# Mutations in an antibody Fv against a Cro/CI family transcriptional regulator

The starting design was an antibody Fv docked against a largely helical face of its target, a Cro/CI family transcriptional regulator. All structures and binding outcomes described here were computed rather than measured.

Target sequence: MRNNLKYYRELRGLTTRELAKRSRVSQAHIVFIEQEKRAPTIPIARRIAKALDCELDEIFPEEYEHLKI

Starting design: VH: EVQLVESGGGLVQPGGSLRLSCAASGFDFDTEQWNWVRQAPGKGLEWVANILASGSSTYYVDSVRGRFTISRDNAKNSLYLQMNSLRAEDTAVYYCARRERGSGRYYSLPLAYWGQGTLVTVSS VL: DIQMTQSPSTLSASVGDRVTITCRASQSVGKRYAWYQQKPRKAPKLLIYKASQLASGVPSRFSGSGSGTEFTLTISSLQPDDFATYYCQQILIPEWTFGGGTKVEIK

This is the structural model for those sequences.
């Protein structure tokens, strides 16, 4: 799953640990998403986008039906 | 008023080095993202490099990676492009450019402010 | 990175014509693209971003449409000031790629 999470996290000046705290998603999970090793569920993707104050399609530009549940 | 002024262009031989500068005035330099964009004579625009306001993260087009270094000096309100191992295909007008200011929730922002450009010619 | 393919490369038109310029991205950028105008020996000028938002001072005859991988810039009634080269750019992620440009020339 291609995504832009690392770029938009760095744009906000957050470490993976800081994003984990704000999104209530584990740091390990955020790292796996950035490495494109895991696709987030829709609820997790929404929490990440909210924590970054970004639109979901900035981080995950592909259609949501391609995201793993 | 926002002003961006590039300098440091000139004629250089292949394999040589050159340092471009962009002096910024009329806004807070520390909080903005900065870019270099180039245009070869008679050709289109090519994005070259970006430096983020946060954490000094940098991005480069593949053709210059490892040869060019973007940097900033917040005390001098200045942006730099160190160009090493120059090639004939690096010949271009180089523009510094700043993204439009964000409005909270939208951060995919275009290049709203541009300098006049400085010409770099790489030729024997 | 995301490749941007722009067409046509050159377009001949008369004052008053409706002009349409197309840009295609190799991957979806959603609405995260911009259009620029450039006149000879001048820096580019921002026209449109986020699909259809006009930059400050841009005339309403300019409009943008499209999302995902295909986008158009339309000039509804071409004016003498509009003879220029137009570029699209994806503004979503590095490498923030430009299209190849479209030169709009007087017929």
């Amino acid at each position: 799953m291609r995504n832009n999470l690392k770029y938009y996290r760095e744009l906000r000046g957050l470490t993976t640990r800081e994003l984990a705290k704000r999104s209530r998603v584990s740091q390990a999970h955020i790292v796996f998403i950035e490495q494109e090793k895991r696709a987030p569920t829709i609820p997790i993707a929404r929490r990440i986008a909210k924590a970054l104050d970004c639109e979901l399609d900035e981080i995950f530009p592909e259609e949501y039906e391609h995201l793993k549940i | 008023e926002v002003q961006l002024v590039e300098s440091g262009g000139g004629l250089v031989q292949p394999g040589g080095s050159l340092r471009l500068s962009c002096a910024a005035s009329g806004f807070d330099f520390d909080t903005e993202q900065w870019n270099w964009v180039r245009q070869a004579p008679g050709k289109g625009l090519e994005w070259v490099a970006n430096i983020l306001a946060s954490g000094s993260s940098t991005y480069y087009v593949d053709s210059v990676r490892g040869r060019f270094t973007i940097s900033r000096d917040n005390a001098k309100n200045s942006l730099y492009l160190q160009m090493n191992s120059l090639r004939a295909e690096d010949t271009a007008v180089y523009y510094c450019a700043r993204r439009e200011r964000g409005s909270g929730r939208y951060y995919s922002l275009p290049l709203a402010y541009w300098g006049q450009g400085t010409l770099v010619t790489v030729s024997s | 990175d995301i490749q941007m393919t722009q067409s046509p490369s050159t377009l001949s038109a008369s004052v008053g014509d409706r002009v349409t310029i197309t840009c295609r991205a190799s991957q979806s950028v959603g609405k995260r693209y911009a259009w620029y105008q450039q006149k000879p020996r001048k820096a580019p000028k921002l026209l449109i971003y986020k699909a259809s938002q006009l930059a400050s001072g841009v005339p309403s005859r300019f409009s943008g449409s499209g999302s995902g991988t295909e986008f158009t810039l339309t000039i509804s009634s071409l004016q003498p000031d509009d003879f220029a080269t137009y570029y699209c750019q994806q503004i979503l992620i590095p490498e923030w790629t430009f299209g190849g440009g479209t030169k709009v020339e007087i017929k």

Residues are numbered sequentially along each chain. Heavy-chain Leu52, Tyr59 and Tyr107 covered the target helix bearing Tyr7, Leu11 and Arg12, while heavy-chain Ser108 hydrogen-bonded to target Tyr8 and Glu58. Light-chain CDR-L3 lay across target Asn4, Tyr7 and Pro61, and light-chain Arg32 faced the target's acidic patch of Glu55, Asp57 and Glu58. This design served as the first lead.

## Heavy-chain Q33Y/G104Y/Y107Q

With heavy-chain Q33Y/G104Y/Y107Q, the modelled interface deteriorated. Tyr107 had packed against target Leu11 and Arg12 and hydrogen-bonded to the latter, whereas Gln33 and Gly104 had made only glancing contact. The mutant could not be placed reliably, leaving the cause unresolved.

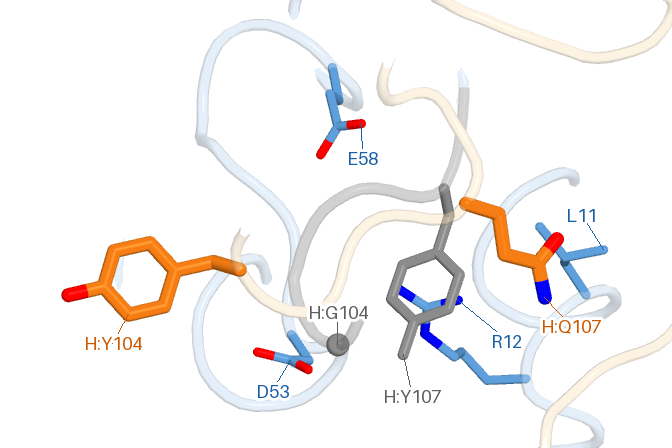
Heavy-chain Y107Q and G104Y near target Leu11, Arg12 and Asp53, with old side chains gray, new ones orange and target residues blue. Here and below, any dashes link polar atoms that lie close in one sampled model; the text goes by what most predictions agree on, which may be fewer bonds.

## Light-chain R32Y

Light-chain R32Y improved the modelled interface and became the current lead. Arginine had formed salt bridges with target Glu55, Asp57 and Glu58; tyrosine hydrogen-bonded to Asp57 and packed against Asp57 and Glu58. Despite its acidity, this patch apparently favored aromatic packing and a hydroxyl over positive charge here.

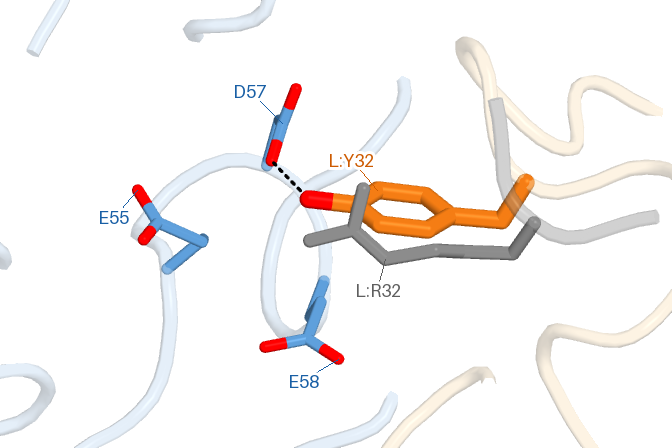
Light-chain R32Y beside target Glu55, Asp57 and Glu58.

## Heavy-chain S108R

Heavy-chain S108R caused a sharp deterioration of the modelled interface. Serine had bridged target Tyr8 and Glu58 through hydrogen bonds, and the mutant had no dependable pose. Arginine was probably too long for this site.

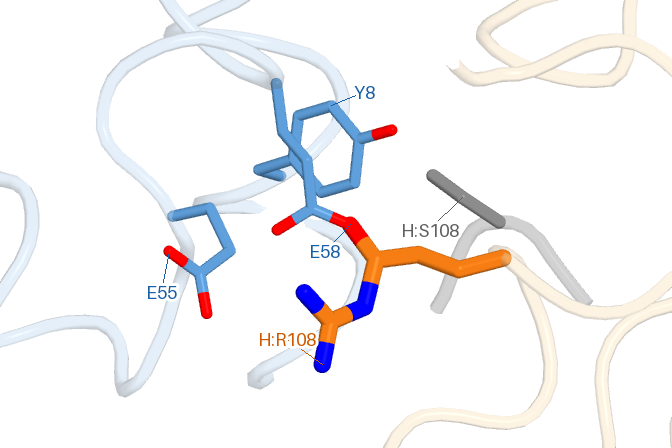
Heavy-chain S108R with target Tyr8, Glu55 and Glu58.

## Heavy-chain Y59I

After heavy-chain Y59I, the modelled interface deteriorated. Tyr59 had rested against target Tyr7, an aromatic contact that a shorter, branched side chain may not reproduce, although the mutant's placement was uncertain.

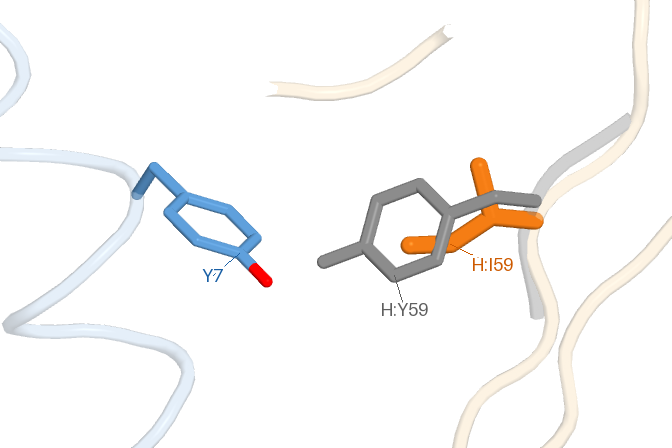
Heavy-chain Y59I near target Tyr7, with the mutant superimposed on the earlier pose.

## Heavy-chain S54A and light-chain L92I

Together, heavy-chain S54A and light-chain L92I improved the modelled interface, and both were retained. Position 54 made no stable target contact before or after. Ile92, like leucine, packed against target Glu58 and Pro61 and hydrogen-bonded through its backbone to Tyr8. These contacts did not explain the gain.

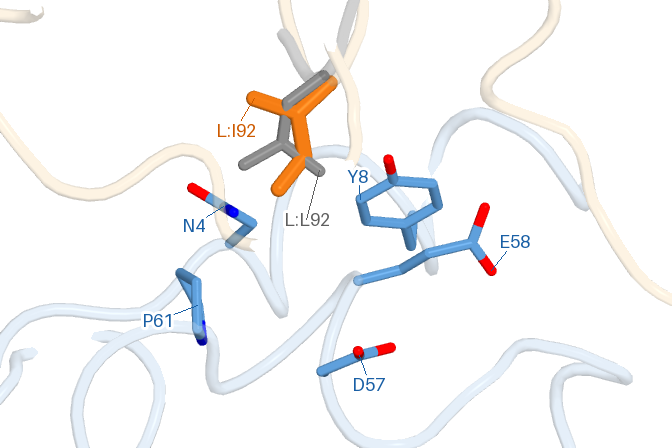
Light-chain L92I among target Tyr8, Glu58 and Pro61.

## Heavy-chain Y106F/S108D and light-chain K31Q

When heavy-chain Y106F/S108D was combined with light-chain K31Q, the modelled interface deteriorated markedly. Tyr106 had packed against target Glu55, Ser108 had bonded to Tyr8 and Glu58, and Lys31 had grazed Asp57. No reliable pose emerged. Repulsion between Asp108 and target Glu58 was a plausible cause, but was not isolated.

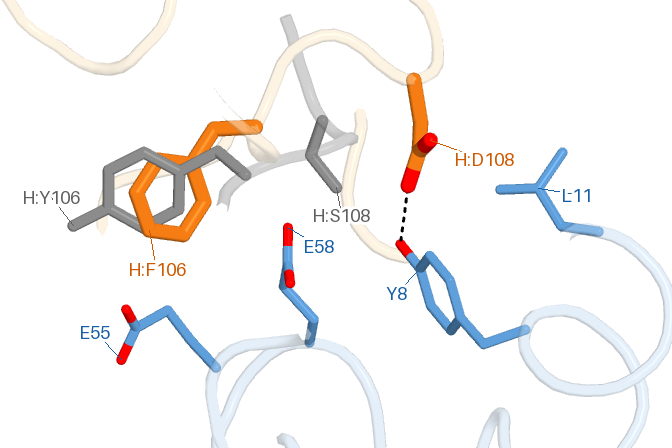
Heavy-chain S108D and Y106F near target Tyr8, Glu55 and Glu58.

## Heavy-chain Y106R and light-chain G30S/W96F

Heavy-chain Y106R with light-chain G30S/W96F improved the modelled interface, and this mutant became the current lead. Gly30 had only brushed target Pro61, whereas Ser30 packed against and hydrogen-bonded to target Asp57. Position 106 lost its packing against target Glu55, and position 96 stayed in marginal contact with Tyr7. The serine bond may have helped, though the contributions could not be separated.

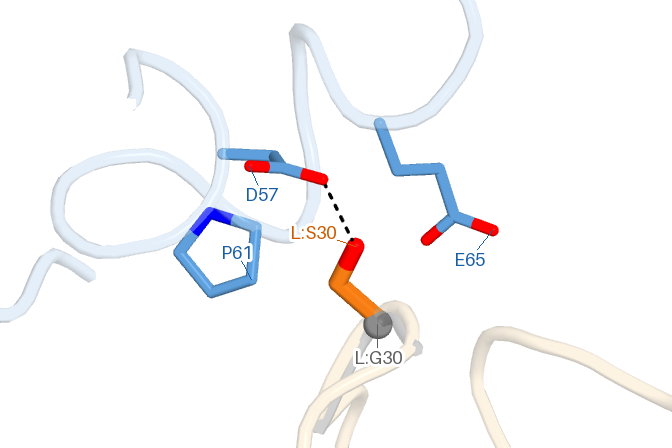
Light-chain G30S with target Asp57, Pro61 and Glu65.

## Heavy-chain R99P/R101G/S108V

In the heavy-chain R99P/R101G/S108V mutant, the modelled interface deteriorated. Valine lost serine's hydrogen bonds to target Tyr8 and Glu58 and merely grazed Leu11. A salt bridge between light-chain Lys31 and target Asp57 also disappeared. Positions 99 and 101 never engaged the target steadily, but could have altered the loop's shape.

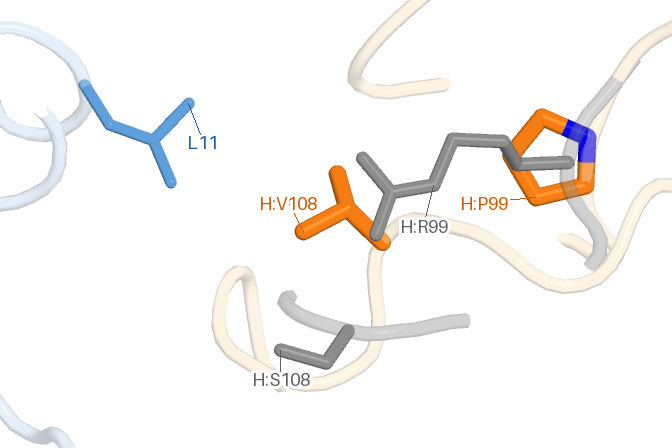
Heavy-chain S108V and R99P with target Leu11, the earlier binder superimposed on the new pose.

## Heavy-chain G104S/Y107L and light-chain S30I

Heavy-chain G104S/Y107L plus light-chain S30I made the modelled interface deteriorate. Leu107 packed against target Tyr8 and Leu11 and bonded through its backbone to Glu58, but lacked tyrosine's bond to Arg12. Ile30 exchanged the bond to target Asp57 for packing against Pro61, and position 104 remained peripheral. The lost side-chain hydrogen bonds may have outweighed the new contacts.

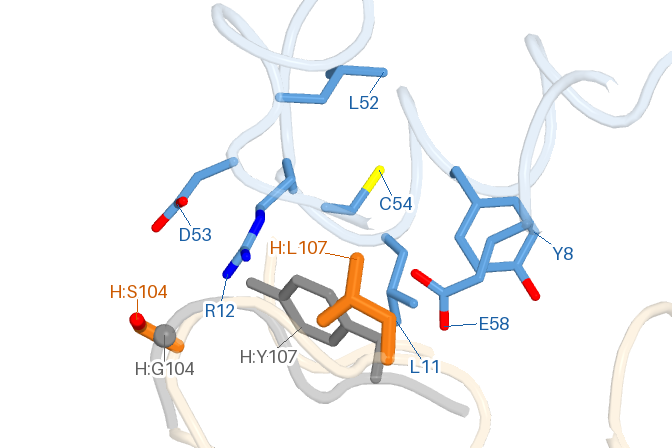
Heavy-chain Y107L and G104S near target Tyr8, Leu11, Arg12 and Glu58.

## Light-chain S30Y

With light-chain S30Y, the modelled interface deteriorated severely. Tyrosine reached target Arg2, Pro61, Glu62 and Glu65, hydrogen-bonding to Glu62, but gave up Asp57. The pose shifted, and heavy-chain Leu52, Tyr59 and Tyr107 lost packing against target Leu11, Tyr7 and Arg12, respectively. The bulky ring apparently gained local contacts at the expense of the overall fit.

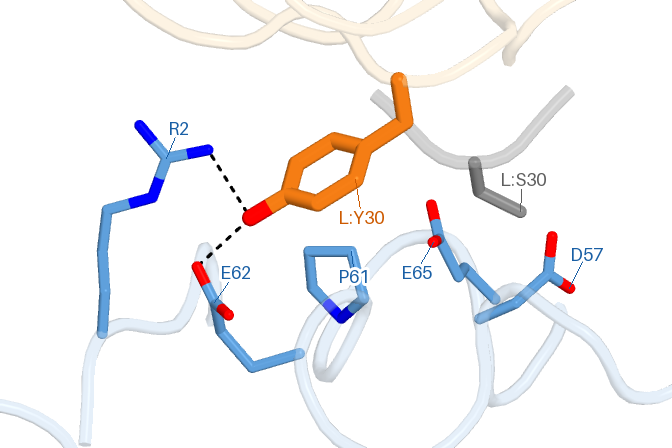
Light-chain S30Y among target Arg2, Asp57, Pro61, Glu62 and Glu65.

## Heavy-chain L52P/S57N and light-chain I92E

Combining heavy-chain L52P/S57N with light-chain I92E produced a large deterioration of the modelled interface. Leu52 had packed against target Leu11, Ser57 had brushed Glu10, and Ile92 had lain against Glu58 and Pro61. Without a trustworthy pose, backbone strain from proline and repulsion between glutamates remained only possibilities.

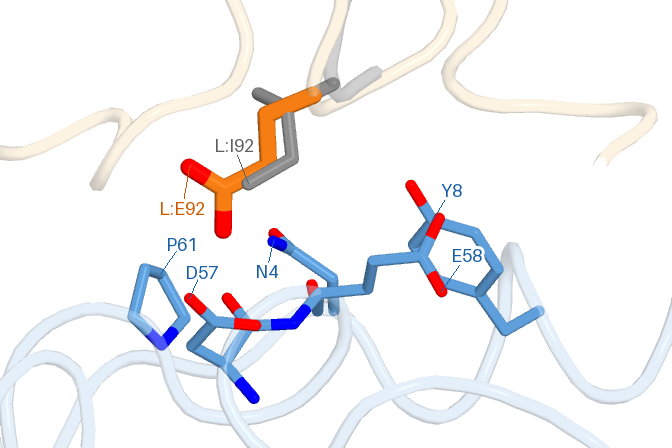
Light-chain I92E near target Tyr8, Glu58 and Pro61, with the mutant superimposed on the earlier pose.

## Light-chain Q53T

Light-chain Q53T left the modelled interface essentially unchanged and was not retained. Neither residue engaged the target steadily, and added packing between light-chain Phe96 and target Tyr7 brought no evident benefit.

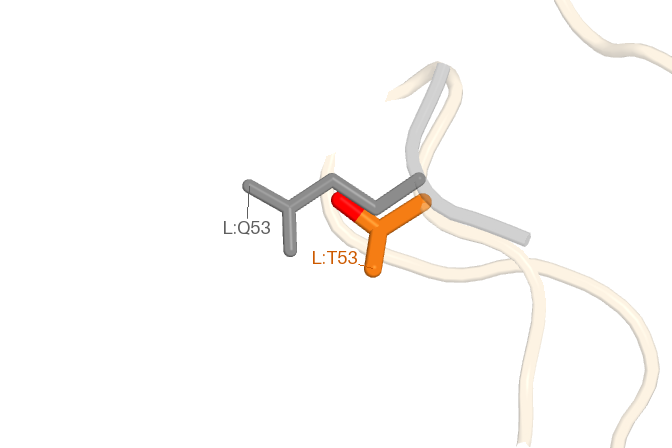
Light-chain Q53T, with no target residue close enough to be drawn.

## Heavy-chain S108V and light-chain K31S

On pairing heavy-chain S108V with light-chain K31S, the modelled interface deteriorated. Val108 lost the hydrogen bonds to target Tyr8 and Glu58. Ser31 removed a positive charge near target Lys68, but also the salt bridge to Asp57. Either polar loss could have contributed.

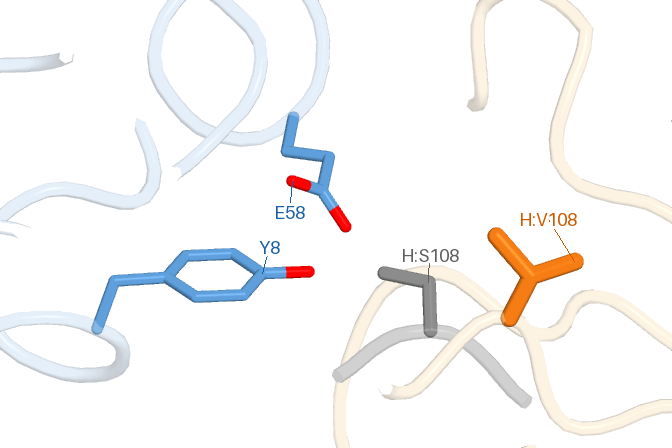
Heavy-chain S108V beside target Tyr8 and Glu58.

## Heavy-chain G55S and light-chain I93S

With heavy-chain G55S and light-chain I93S, the modelled interface held about level, so the current lead stood. Ser55 gained a hydrogen bond to the backbone of target Glu10. Ser93 bonded to target Asn4 but lost isoleucine's packing against Tyr7. Even with new contacts from heavy-chain Gln33 and Leu52, there was no clear net gain.

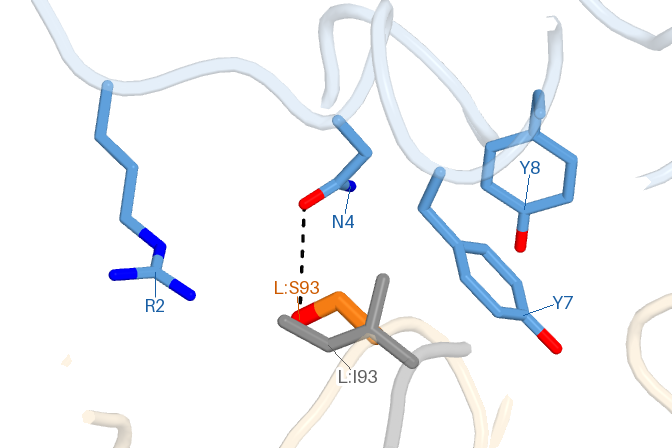
Light-chain I93S near target Asn4 and Tyr7.

## Heavy-chain S108D and light-chain P94T

Heavy-chain S108D with light-chain P94T made the modelled interface deteriorate steeply. Ser108 had linked target Tyr8 and Glu58, and Pro94 had rested against Tyr7. The mutant's pose was uncertain; an acid beside target Glu58, loss of proline's packing, or both may have been responsible.

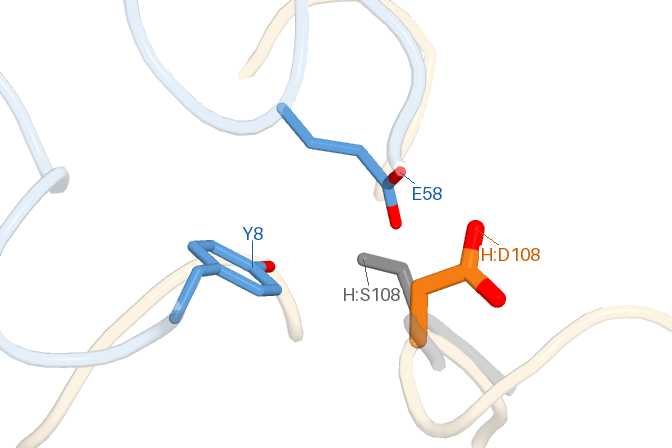
Heavy-chain S108D beside target Tyr8 and Glu58.

## Heavy-chain W34M/S57A/Y107N

Heavy-chain W34M/S57A/Y107N improved the modelled interface and was carried forward. Asn107 gave up tyrosine's packing against target Leu11, Arg12 and Cys54, yet kept a hydrogen bond to Arg12, added one to Glu58, and packed against Tyr8 and Glu58. Met34 and Ala57 made no stable target contact. The short amide plausibly suited this polar site, although its effect was not isolated.

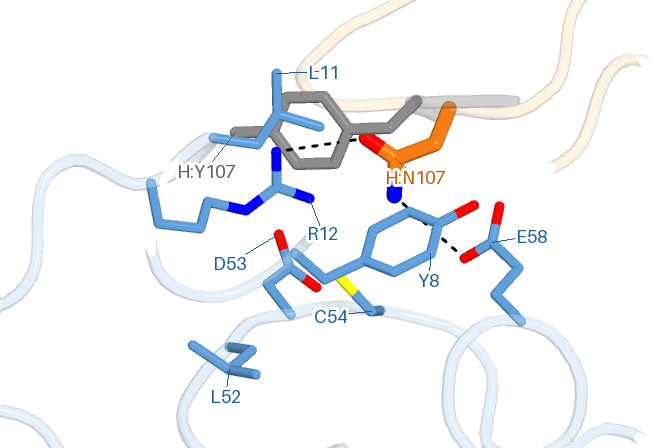
Heavy-chain Y107N among target Tyr8, Leu11, Arg12 and Glu58.

## The final design and what the target favors

The best design carried heavy-chain W34M/S54A/S57A/Y106R/Y107N and light-chain G30S/R32Y/L92I/W96F. Its interface was confidently modelled and greatly improved over the start.

Final design: VH: EVQLVESGGGLVQPGGSLRLSCAASGFDFDTEQMNWVRQAPGKGLEWVANILAAGSATYYVDSVRGRFTISRDNAKNSLYLQMNSLRAEDTAVYYCARRERGSGRRNSLPLAYWGQGTLVTVSS VL: DIQMTQSPSTLSASVGDRVTITCRASQSVSKYYAWYQQKPRKAPKLLIYKASQLASGVPSRFSGSGSGTEFTLTISSLQPDDFATYYCQQIIIPEFTFGGGTKVEIK

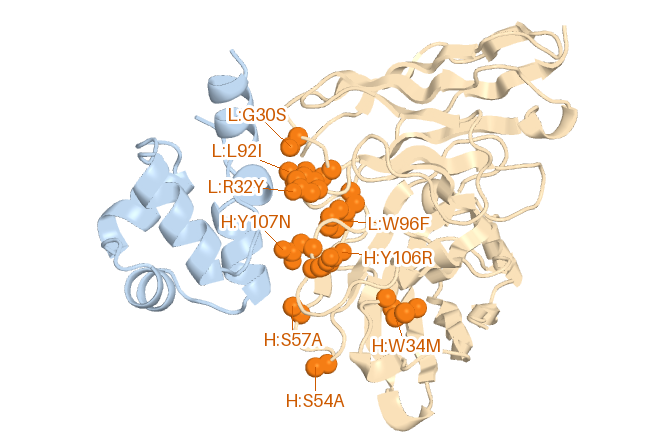
The final complex, with the target pale blue, the binder pale orange and side chains that differ from the start as orange spheres.

The predictions favored compact hydrogen-bonding residues around target Tyr8, Asp57 and Glu58. Heavy-chain Ser108 was the clearest case, since every mutant replacing it fared worse. Heavy-chain Asn107 linked target Arg12 and Glu58, whereas glutamine and leucine there appeared only in unsuccessful combinations. Target Asp57 was best served by the hydroxyls of light-chain Ser30 and Tyr32.

Around this polar center, the predictions favored nonpolar packing: heavy-chain Leu52 and aromatic Tyr59 against target Leu11, Tyr59 and light-chain Pro94 against target Tyr7, and light-chain Ile92 against target Glu58 and Pro61. They argued against bulk at light-chain position 30 or heavy-chain position 108 and, less directly, against acidic side chains facing target Glu58.